The target was D-aminoacyl-tRNA deacylase from Dehalococcoides mccartyi.

Target sequence: MKAVVQRVSRASVRVSGETVGEIGPGLAVLLGVAEGDTEEDAEYLASKIINLRIFSDAEGKFNLSLKDLCREMLVVSQFTLIADTRKGRRPSFIEAAQPQEADGLYNVFIRLCREEGTQVATGQFGAMMMLEIYNDGPVTIILDSRDRLNPRL

Starting minibinder: GEEEEVIESPGSYHLVIQFNDPPDDGGWPPIRIRVRDPKTGESFDIDVRFLDGDIVVDVRKNGEPERFRFDVDDDNAFEVIFIIIIVLVS

Modelled complex:
Amino acid sequence: MKAVVQRVSRASVRVSGETVGEIGPGLAVLLGVAEGDTEEDAEYLASKIINLRIFSDAEGKFNLSLKDLCREMLVVSQFTLIADTRKGRRPSFIEAAQPQEADGLYNVFIRLCREEGTQVATGQFGAMMMLEIYNDGPVTIILDSRDRLNPRL
Amino acid sequence: GEEEEVIESPGSYHLVIQFNDPPDDGGWPPIRIRVRDPKTGESFDIDVRFLDGDIVVDVRKNGEPERFRFDVDDDNAFEVIFIIIIVLVS
Repeated sequence: MKAVVQRVSRASVRVSGETVGEIGPGLAVLLGVAEGDTEEDAEYLASKIINLRIFSDAEGKFNLSLKDLCREMLVVSQFTLIADTRKGRRPSFIEAAQPQEADGLYNVFIRLCREEGTQVATGQFGAMMMLEIYNDGPVTIILDSRDRLNPRL
Repeated sequence: GEEEEVIESPGSYHLVIQFNDPPDDGGWPPIRIRVRDPKTGESFDIDVRFLDGDIVVDVRKNGEPERFRFDVDDDNAFEVIFIIIIVLVS
């Protein structure tokens, strides 16, 4: 499972001209669910993202997390984060999860963030979306839940 | 809080990202990104396309075109798109 995390002063997602999710200061998260991902992958990313120390304290140091500041999260599903790029092949979504499986784990990720006290706004799964981001920094972090497997017991 | 609603730092940018549905032929959907520095009015238009196993990134800085081409035989092909955005806004 992959995530692109952006620190924002505000962000919104529109579907067919209508705002379906909007946040103030916080994180915008683009989530890609891969084939073979489990709830453990969602748990890893949810915990990692909400605890990332990428917000400045009073001294200007990155010592504060989303959770420490009680700030908001906007989560959108983007399967284009997961693709097979093997040499000599046309790019494809062979490693991307099927839509129903991806939707399930996307909702698990959202639930886990909410259980940790995070206010979560969402896009519409499988829809054409217009994502508007006011990046604050800029700060962008790319995460892969497969990193938990090496070197795990 | 509301006091941080419109805080702009020297490094902050406005991004508009359009994600489209995947085409029925199993190709990769095009991505269009607009980046604007609100302080200088400098702008970048980034068109990301997937052509014959390559990622083709067209950047227009204040309307002036520049093209980047990347080989798609790398497992990090999608991360390259966001790395390009980071480099452009840094």

All structures and changes in binding described here were predicted by computer, not measured at the bench.

The first candidate made Y13L in the binder's first strand and P22N in the following loop. Neither old residue had assignable contacts, because the starting design could not be placed reliably on the target. The calculation strongly favored the pair, and this became the current lead. Leu13 paired its backbone with target Asn135 and packed against Pro138, while Asn22 only grazed target Phe79 and Gly126. Leucine may have fitted the strand pairing better, or losing proline may have freed the loop.

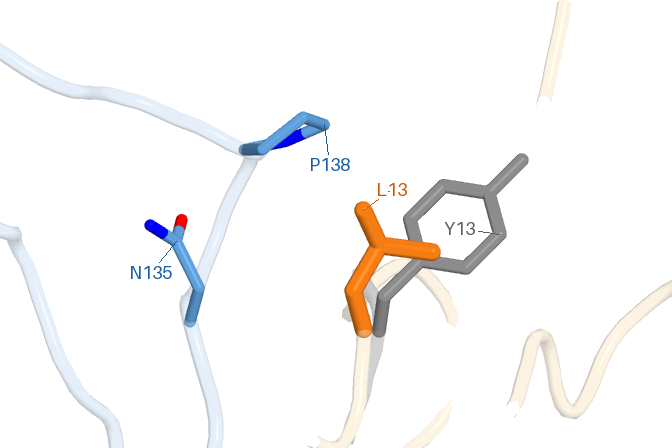
Y13L beside target Asn135 and Pro138, with the old side chain gray, the new one orange and target residues blue. Only one of the repeated predictions is pictured each time, with dashes for its possible hydrogen bonds; a bond that most other predictions lack is treated as absent in the text.

Next came I17M, F82I and I86Y. Ile17 had paired with and packed on target Leu131; in the binder's second helix, Phe82 had rested on target Val4 and Ile86 had no stable partner. The set was expected to hurt. Met17 and Ile82 kept those partners and Tyr86 reached target Pro138 and Thr140, but binder Trp28 and Pro29 lost packing on the target, which perhaps outweighed the gain.

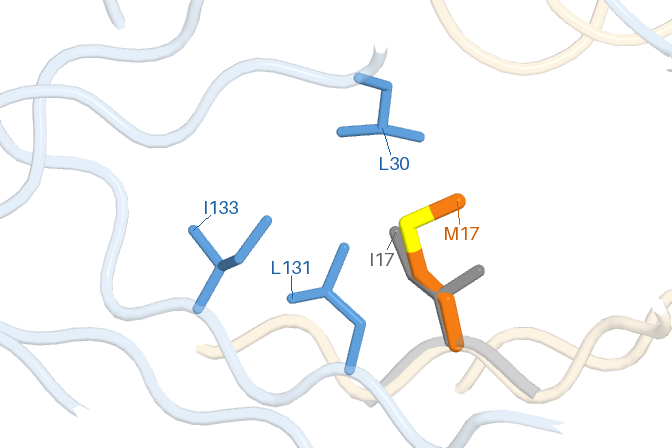
I17M with target Leu30, Leu131 and Ile133.

F19Q was combined with G53D. Binder Phe19 had lain against target Val76, Gln78, Met129 and Leu131, while loop residue Gly53 brushed target Arg89, Arg90 and Pro91. The calculation disfavored this candidate. Gln19 hydrogen-bonded to target Ser77 and Gln78 but gave up packing on Val76 and Met129. An amide was probably a poor exchange for a ring in this largely hydrophobic site.

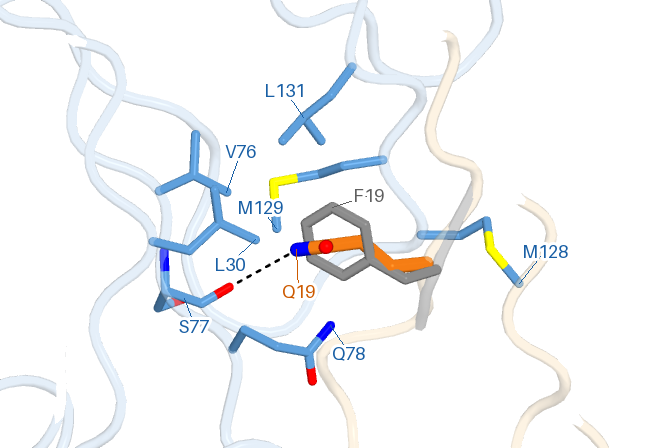
F19Q with target Val76, Ser77, Gln78, Met129 and Leu131.

G53D was then paired with E3S, in the binder's first helix, where Glu3 had no lasting target contact. The prediction hardly moved, and the current lead stayed. Ser3 found no partner, and Asp53 only skimmed target Arg89 and Arg90. That made F19Q the likelier cause of the previous setback.

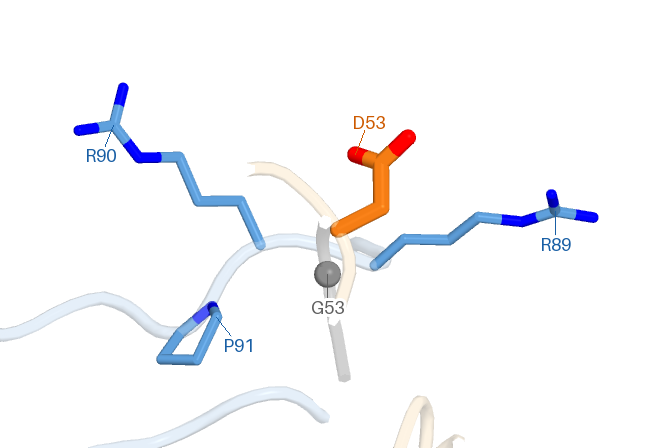
G53D near target Arg89, Arg90 and Pro91.

The fifth candidate carried S12N and F78W. Loop residue Ser12 had lightly touched target Asn135 through Gly137, and Phe78, in the second helix, had packed on target Leu81. These mutations were expected to help and were kept. Asn12 hydrogen-bonded to the backbone of target Gly137, while Trp78 reached target Leu30, Gln78 and Leu81 and hydrogen-bonded to Thr80. The indole's extra surface and NH plausibly suited this partly polar site, though the credit could not be divided. Binder Glu5 and Phe82 also gained contacts, with target Ile142 and Thr140 respectively.

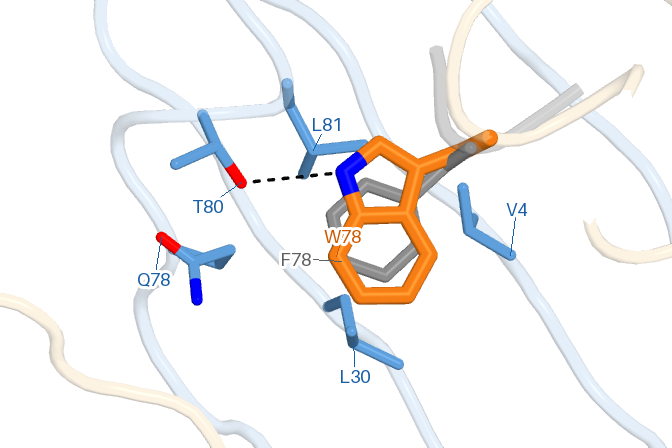
F78W with target Val4, Leu30, Gln78, Thr80 and Leu81.

I17M returned with N20V and D74K. Ile17 had sat on target Leu131, Asn20 had packed on target Met128 near the strand's end, and loop residue Asp74 had made a backbone hydrogen bond to target Thr85. The calculation strongly disfavored the combination. All those contacts survived and Met17 added target Ile133, so they explained little. Valine may have disturbed the strand's exit, or lysine may have been repelled by the target's basic loop around Arg86 to Arg90.

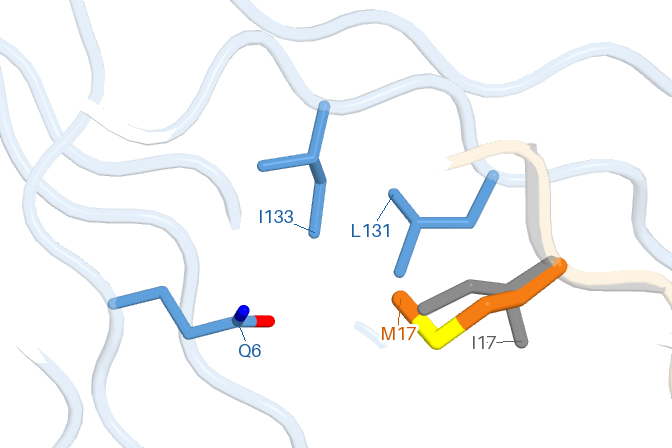
I17M with target Gln6, Leu131 and Ile133.

Another candidate joined I17M to I7F and P29V. Ile17 had its usual hold on target Leu131, Ile7 in the first helix had a backbone bond to target Thr140, and loop residue Pro29 lay on target Phe79. The three were expected to hurt. Each added packing on the target: Met17 on Ile133, Phe7 on Ile142 and Val29 on Thr80. Binder Trp28 lost target Phe93, but no clear cause emerged.

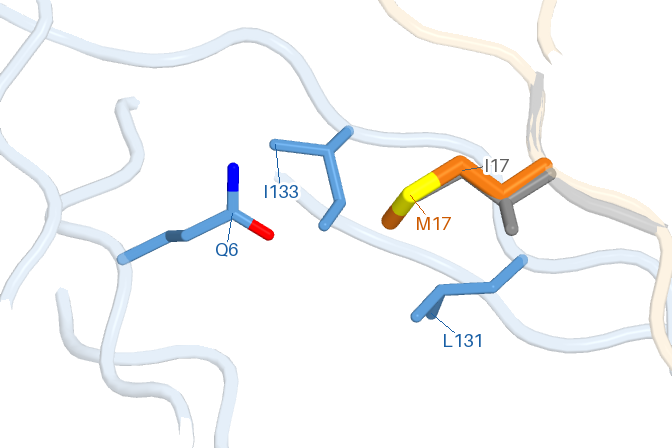
I17M beside target Gln6, Leu131 and Ile133.

E3S, F19L and W28E followed. In the current lead, Glu3 formed a salt bridge with target Lys48, Phe19 filled its hydrophobic site, and Trp28 lay across target Pro91, Ser92 and Phe93. The calculation was essentially indifferent, and none was kept. Ser3 and Glu28 had no stable partners, while Leu19 packed on target Leu30 and Leu131. Apparently leucine could substitute, and the lost contacts mattered little in this pose.

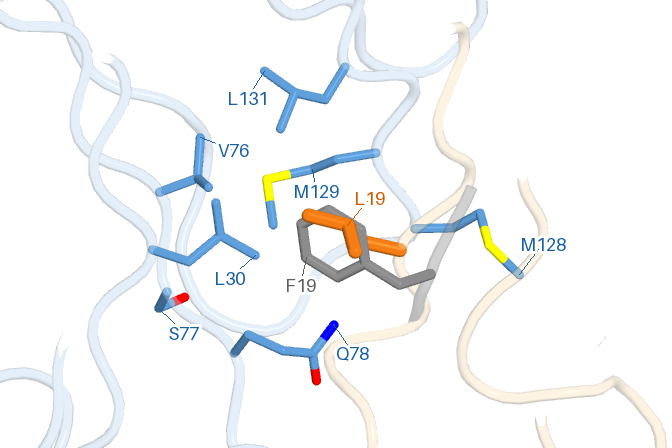
F19L with target Leu30, Val76, Gln78, Met129 and Leu131.

E8V was tried with I17M. Glu8, in the first helix, had only grazed target Pro138, and Ile17 still rested on target Leu131. No real change in binding was predicted. Val8 remained peripheral and Met17 again reached target Ile133. Methionine thus seemed tolerated, which shifted suspicion onto its earlier companions.

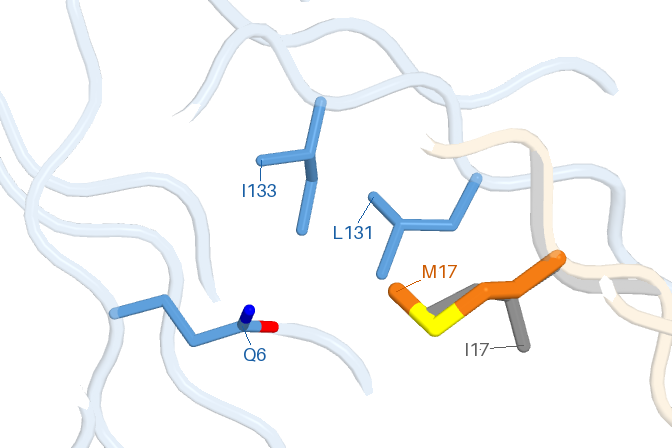
I17M against target Gln6, Leu131 and Ile133.

The tenth candidate combined E2S, I7F and D75V. Binder Glu2 and Asp75 had marginal contacts with target Leu153 and Lys2, respectively, and Ile7 had its backbone bond to target Thr140. Favored by the calculation, it became the current lead. Phe7 added packing on target Ile142, Ser2 brushed target Lys48, and Val75 had no regular partner. Binder Asn76 gained a hydrogen bond to the backbone of target Leu81. The ring may have contributed, but I7F had also appeared in a disfavored candidate.

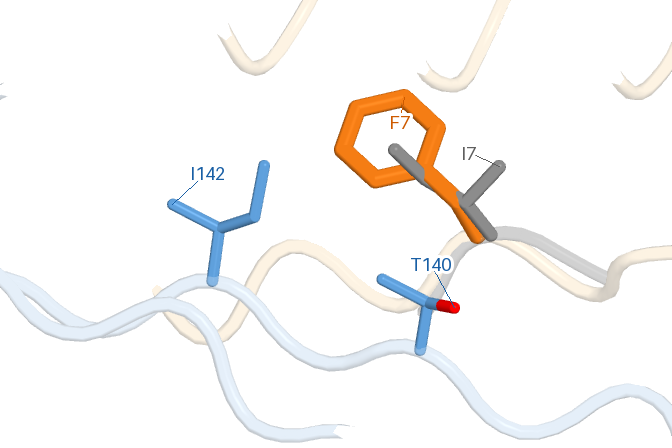
I7F with target Thr140 and Ile142.

E5F and L15V changed two residues with backbone bonds to the target: Glu5 to Ile142, and Leu15 to Ile133, on which it also packed. They were expected to hurt. Phe5 traded its backbone bond for packing on Ile142, while the shorter Val15 stayed paired but lost its side-chain contact. Either loss could have been responsible.

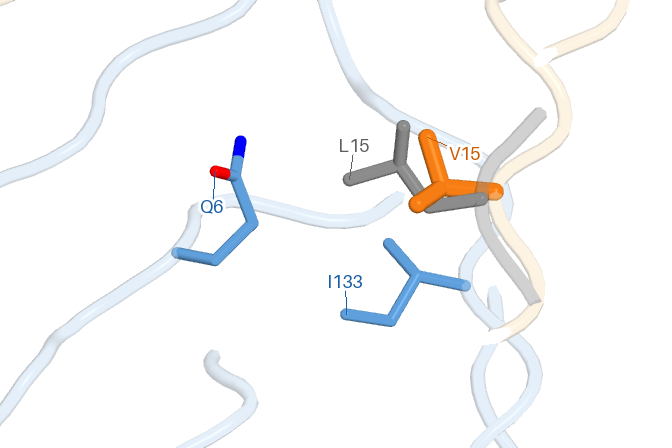
L15V with target Gln6 and Ile133.

S2P, P10D and I86Y all lay at the margins. Ser2 had brushed target Lys48, Pro10 had brushed target Pro138, and Ile86 had no settled contact. The calculation favored them, and they were carried forward. Asp10 just reached target Tyr134, and Pro2 and Tyr86 had no stable partners, but the pose moved. Binder Glu5 and Phe7 lost their backbone bonds to the target, Trp28 gained target Phe79 and Asp84, and binder Asp71 formed a salt bridge with target Arg89. The benefit was probably indirect, through this repositioning.

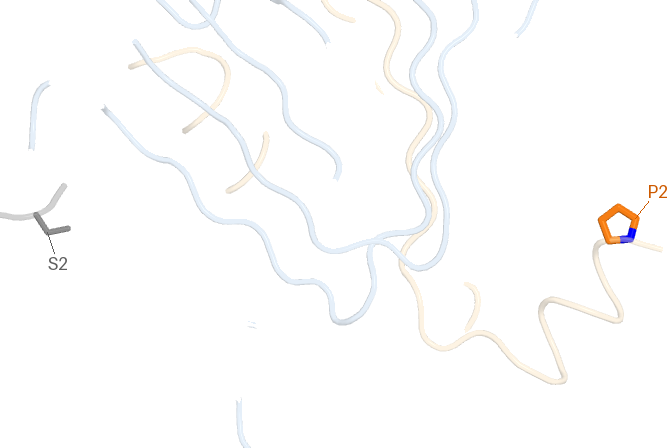
S2P, with the old binder laid onto the new pose and no target residue close enough to draw.

E3S was then tested with N20A. Glu3 again had no regular partner, and Asn20 lay on target Met128. The pair was expected to hurt badly. Ser3 hydrogen-bonded to target Asp147 and Ala20 still touched Met128, but binder Asp71 and Asp73 lost their bonds to target Arg89, and Trp28 left target Asp84. Since E3S had appeared in two neutral candidates, N20A was the stronger suspect.

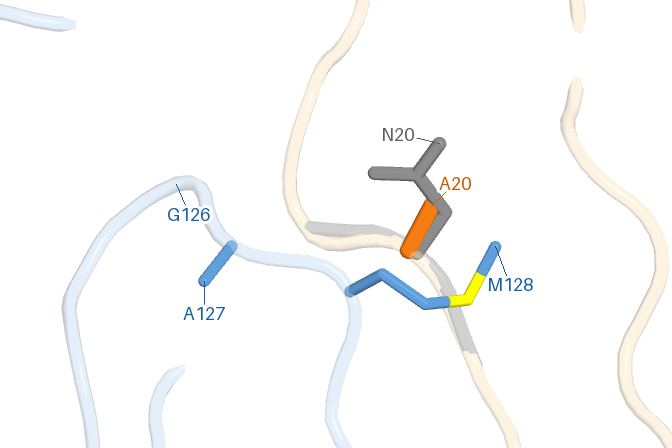
N20A with target Gly126, Ala127 and Met128.

D10Y and N20D replaced an aspartate that skimmed target Tyr134 and the same asparagine on target Met128. This candidate was disfavored. Tyr10 found no partner and Asp20 kept Met128, yet the bonds to target Arg89 again disappeared. With valine, alanine and aspartate all in disfavored candidates, asparagine's neutral amide may have helped shape the strand's exit, although no mutation there was tested alone.

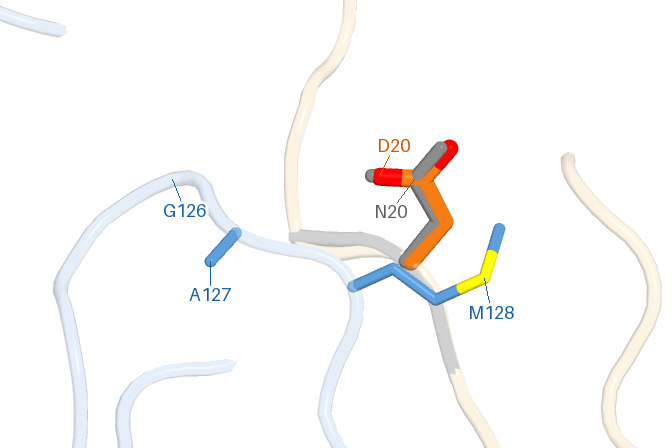
N20D with target Gly126, Ala127 and Met128.

V16P, I31T and V72L came together. Val16 had packed on target Met130 and Glu132; Ile31, in the second strand, had grazed target Thr80, and loop residue Val72 had grazed target Asp84, Lys87 and Gly88. The calculation strongly disfavored them. The binder could no longer be placed reliably. Proline lacks a backbone NH and distorts strands, so V16P most likely broke the pairing with the target.

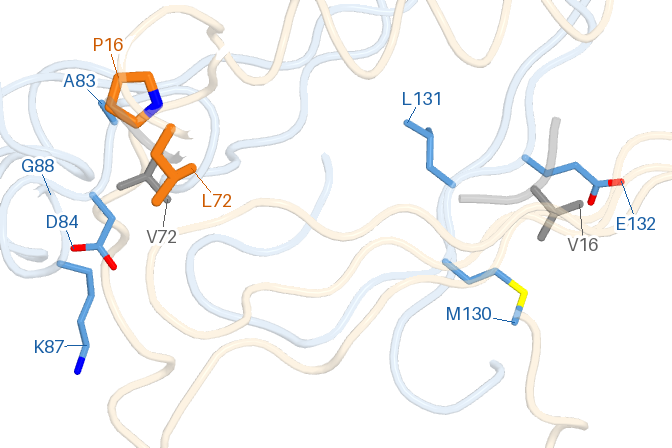
V16P and V72L, laid onto the earlier pose, with target Asp84, Lys87, Gly88, Met130 and Glu132.

In L15I and P29W, the old leucine had paired with target Ile133 and the proline had rested on target Phe79. Together they were expected to hurt considerably. Ile15 kept the pairing, but Trp29 found no stable contact, and binder Leu13, Pro23 and Trp28 each lost some packing on the target. The bulky indole may have rearranged the loop, or branching near the backbone may have suited position 15 poorly, as it might have with valine.

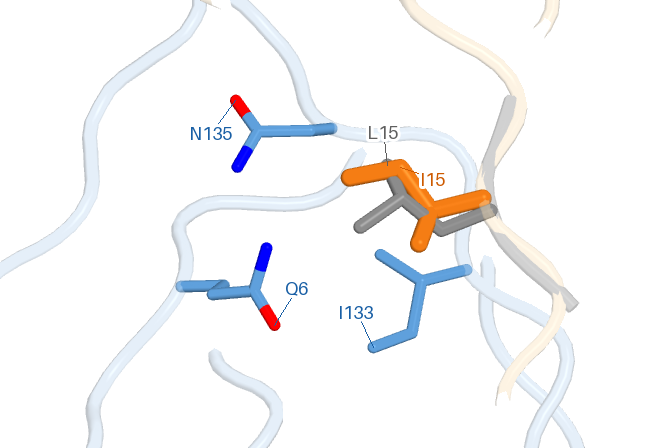
L15I with target Gln6, Ile133 and Asn135.

F19W and P29A altered the ring on target Val76, Gln78, Met129 and Leu131 and the proline on target Phe79. The calculation came out heavily against them. Trp19 kept those partners and hydrogen-bonded to the backbone of target Ser77, but Ala29 lost Phe79. The pose shifted, and binder Asp21, Pro23 and Trp28 each lost a target contact. Tryptophan may have been too large, or alanine too small to support the loop.

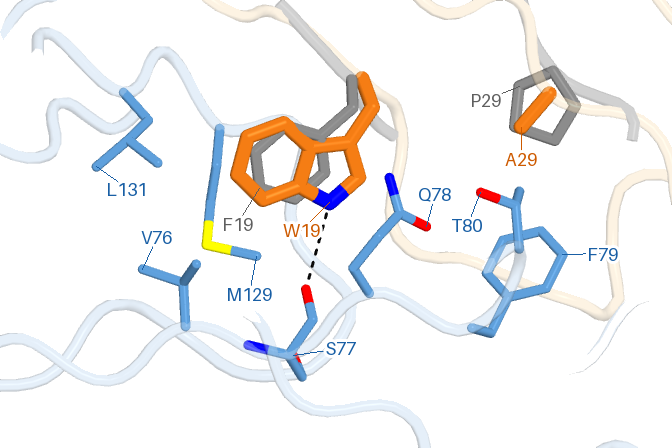
F19W and P29A with target Val76, Ser77, Gln78, Phe79, Met129 and Leu131.

F19L and P29V changed the same two residues, starting from the same contacts. This pair was expected neither to help nor to hurt, and the current lead stood. Leu19 kept its backbone bond to target Met129 and packed on Gln78, while Val29 moved to target Met128. Binder Trp28 lost several contacts, but new packing by binder Ile31, Phe50 and Trp78 may have compensated.

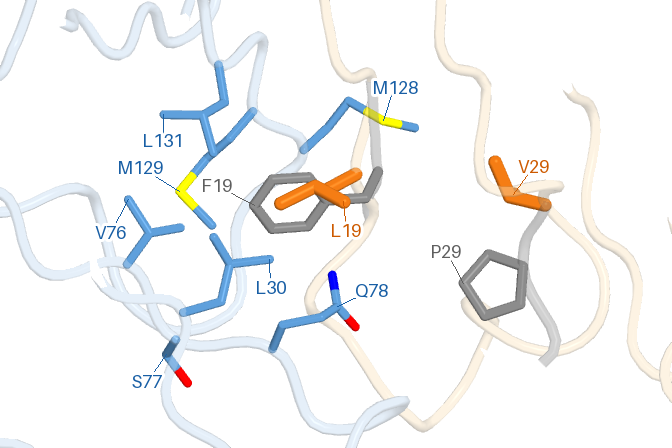
F19L and P29V with target Val76, Gln78, Met128, Met129 and Leu131.

The best design was the twelfth candidate, carrying E2P, I7F, P10D, S12N, Y13L, P22N, D75V, F78W and I86Y relative to the start. It was predicted to bind far better than the starting design, with a confidently modelled interface.

Final sequence: GPEEEVFESDGNLHLVIQFNDNPDDGGWPPIRIRVRDPKTGESFDIDVRFLDGDIVVDVRKNGEPERFRFDVDDVNAWEVIFIIIYVLVS

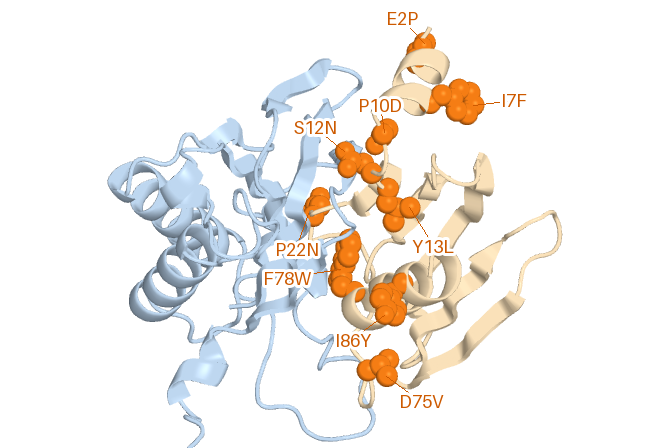
The final complex, with the target pale blue, the binder pale orange and side chains that differ from the start as orange spheres.

The predictions favored a binder strand paired with target Met129 through Asn135, using the backbones of binder residues 13, 15, 17 and 19. The preferred side chains were leucine at 13 and 15, isoleucine or methionine at 17, phenylalanine or leucine at 19, and asparagine at 20. In the final model, binder Asp21 hydrogen-bonded around target Ser77, and Pro23, Trp28 and Pro29 covered target Phe79. Binder Trp78 and Phe82 supplied aromatic packing near target Leu81 and Val4, while binder Asp71, Asp73 and Asp74 engaged target Arg89 and Arg90.

The calculation argued against proline within the pairing strand, glutamine or tryptophan at 19, valine or isoleucine at 15, replacing Asn20, alanine or tryptophan at 29, and lysine at 74. Each came with other mutations, so these warnings remained inferences. Extra contacts alone were a poor guide: the favored designs kept the strand paired and the neighboring loops seated on the target.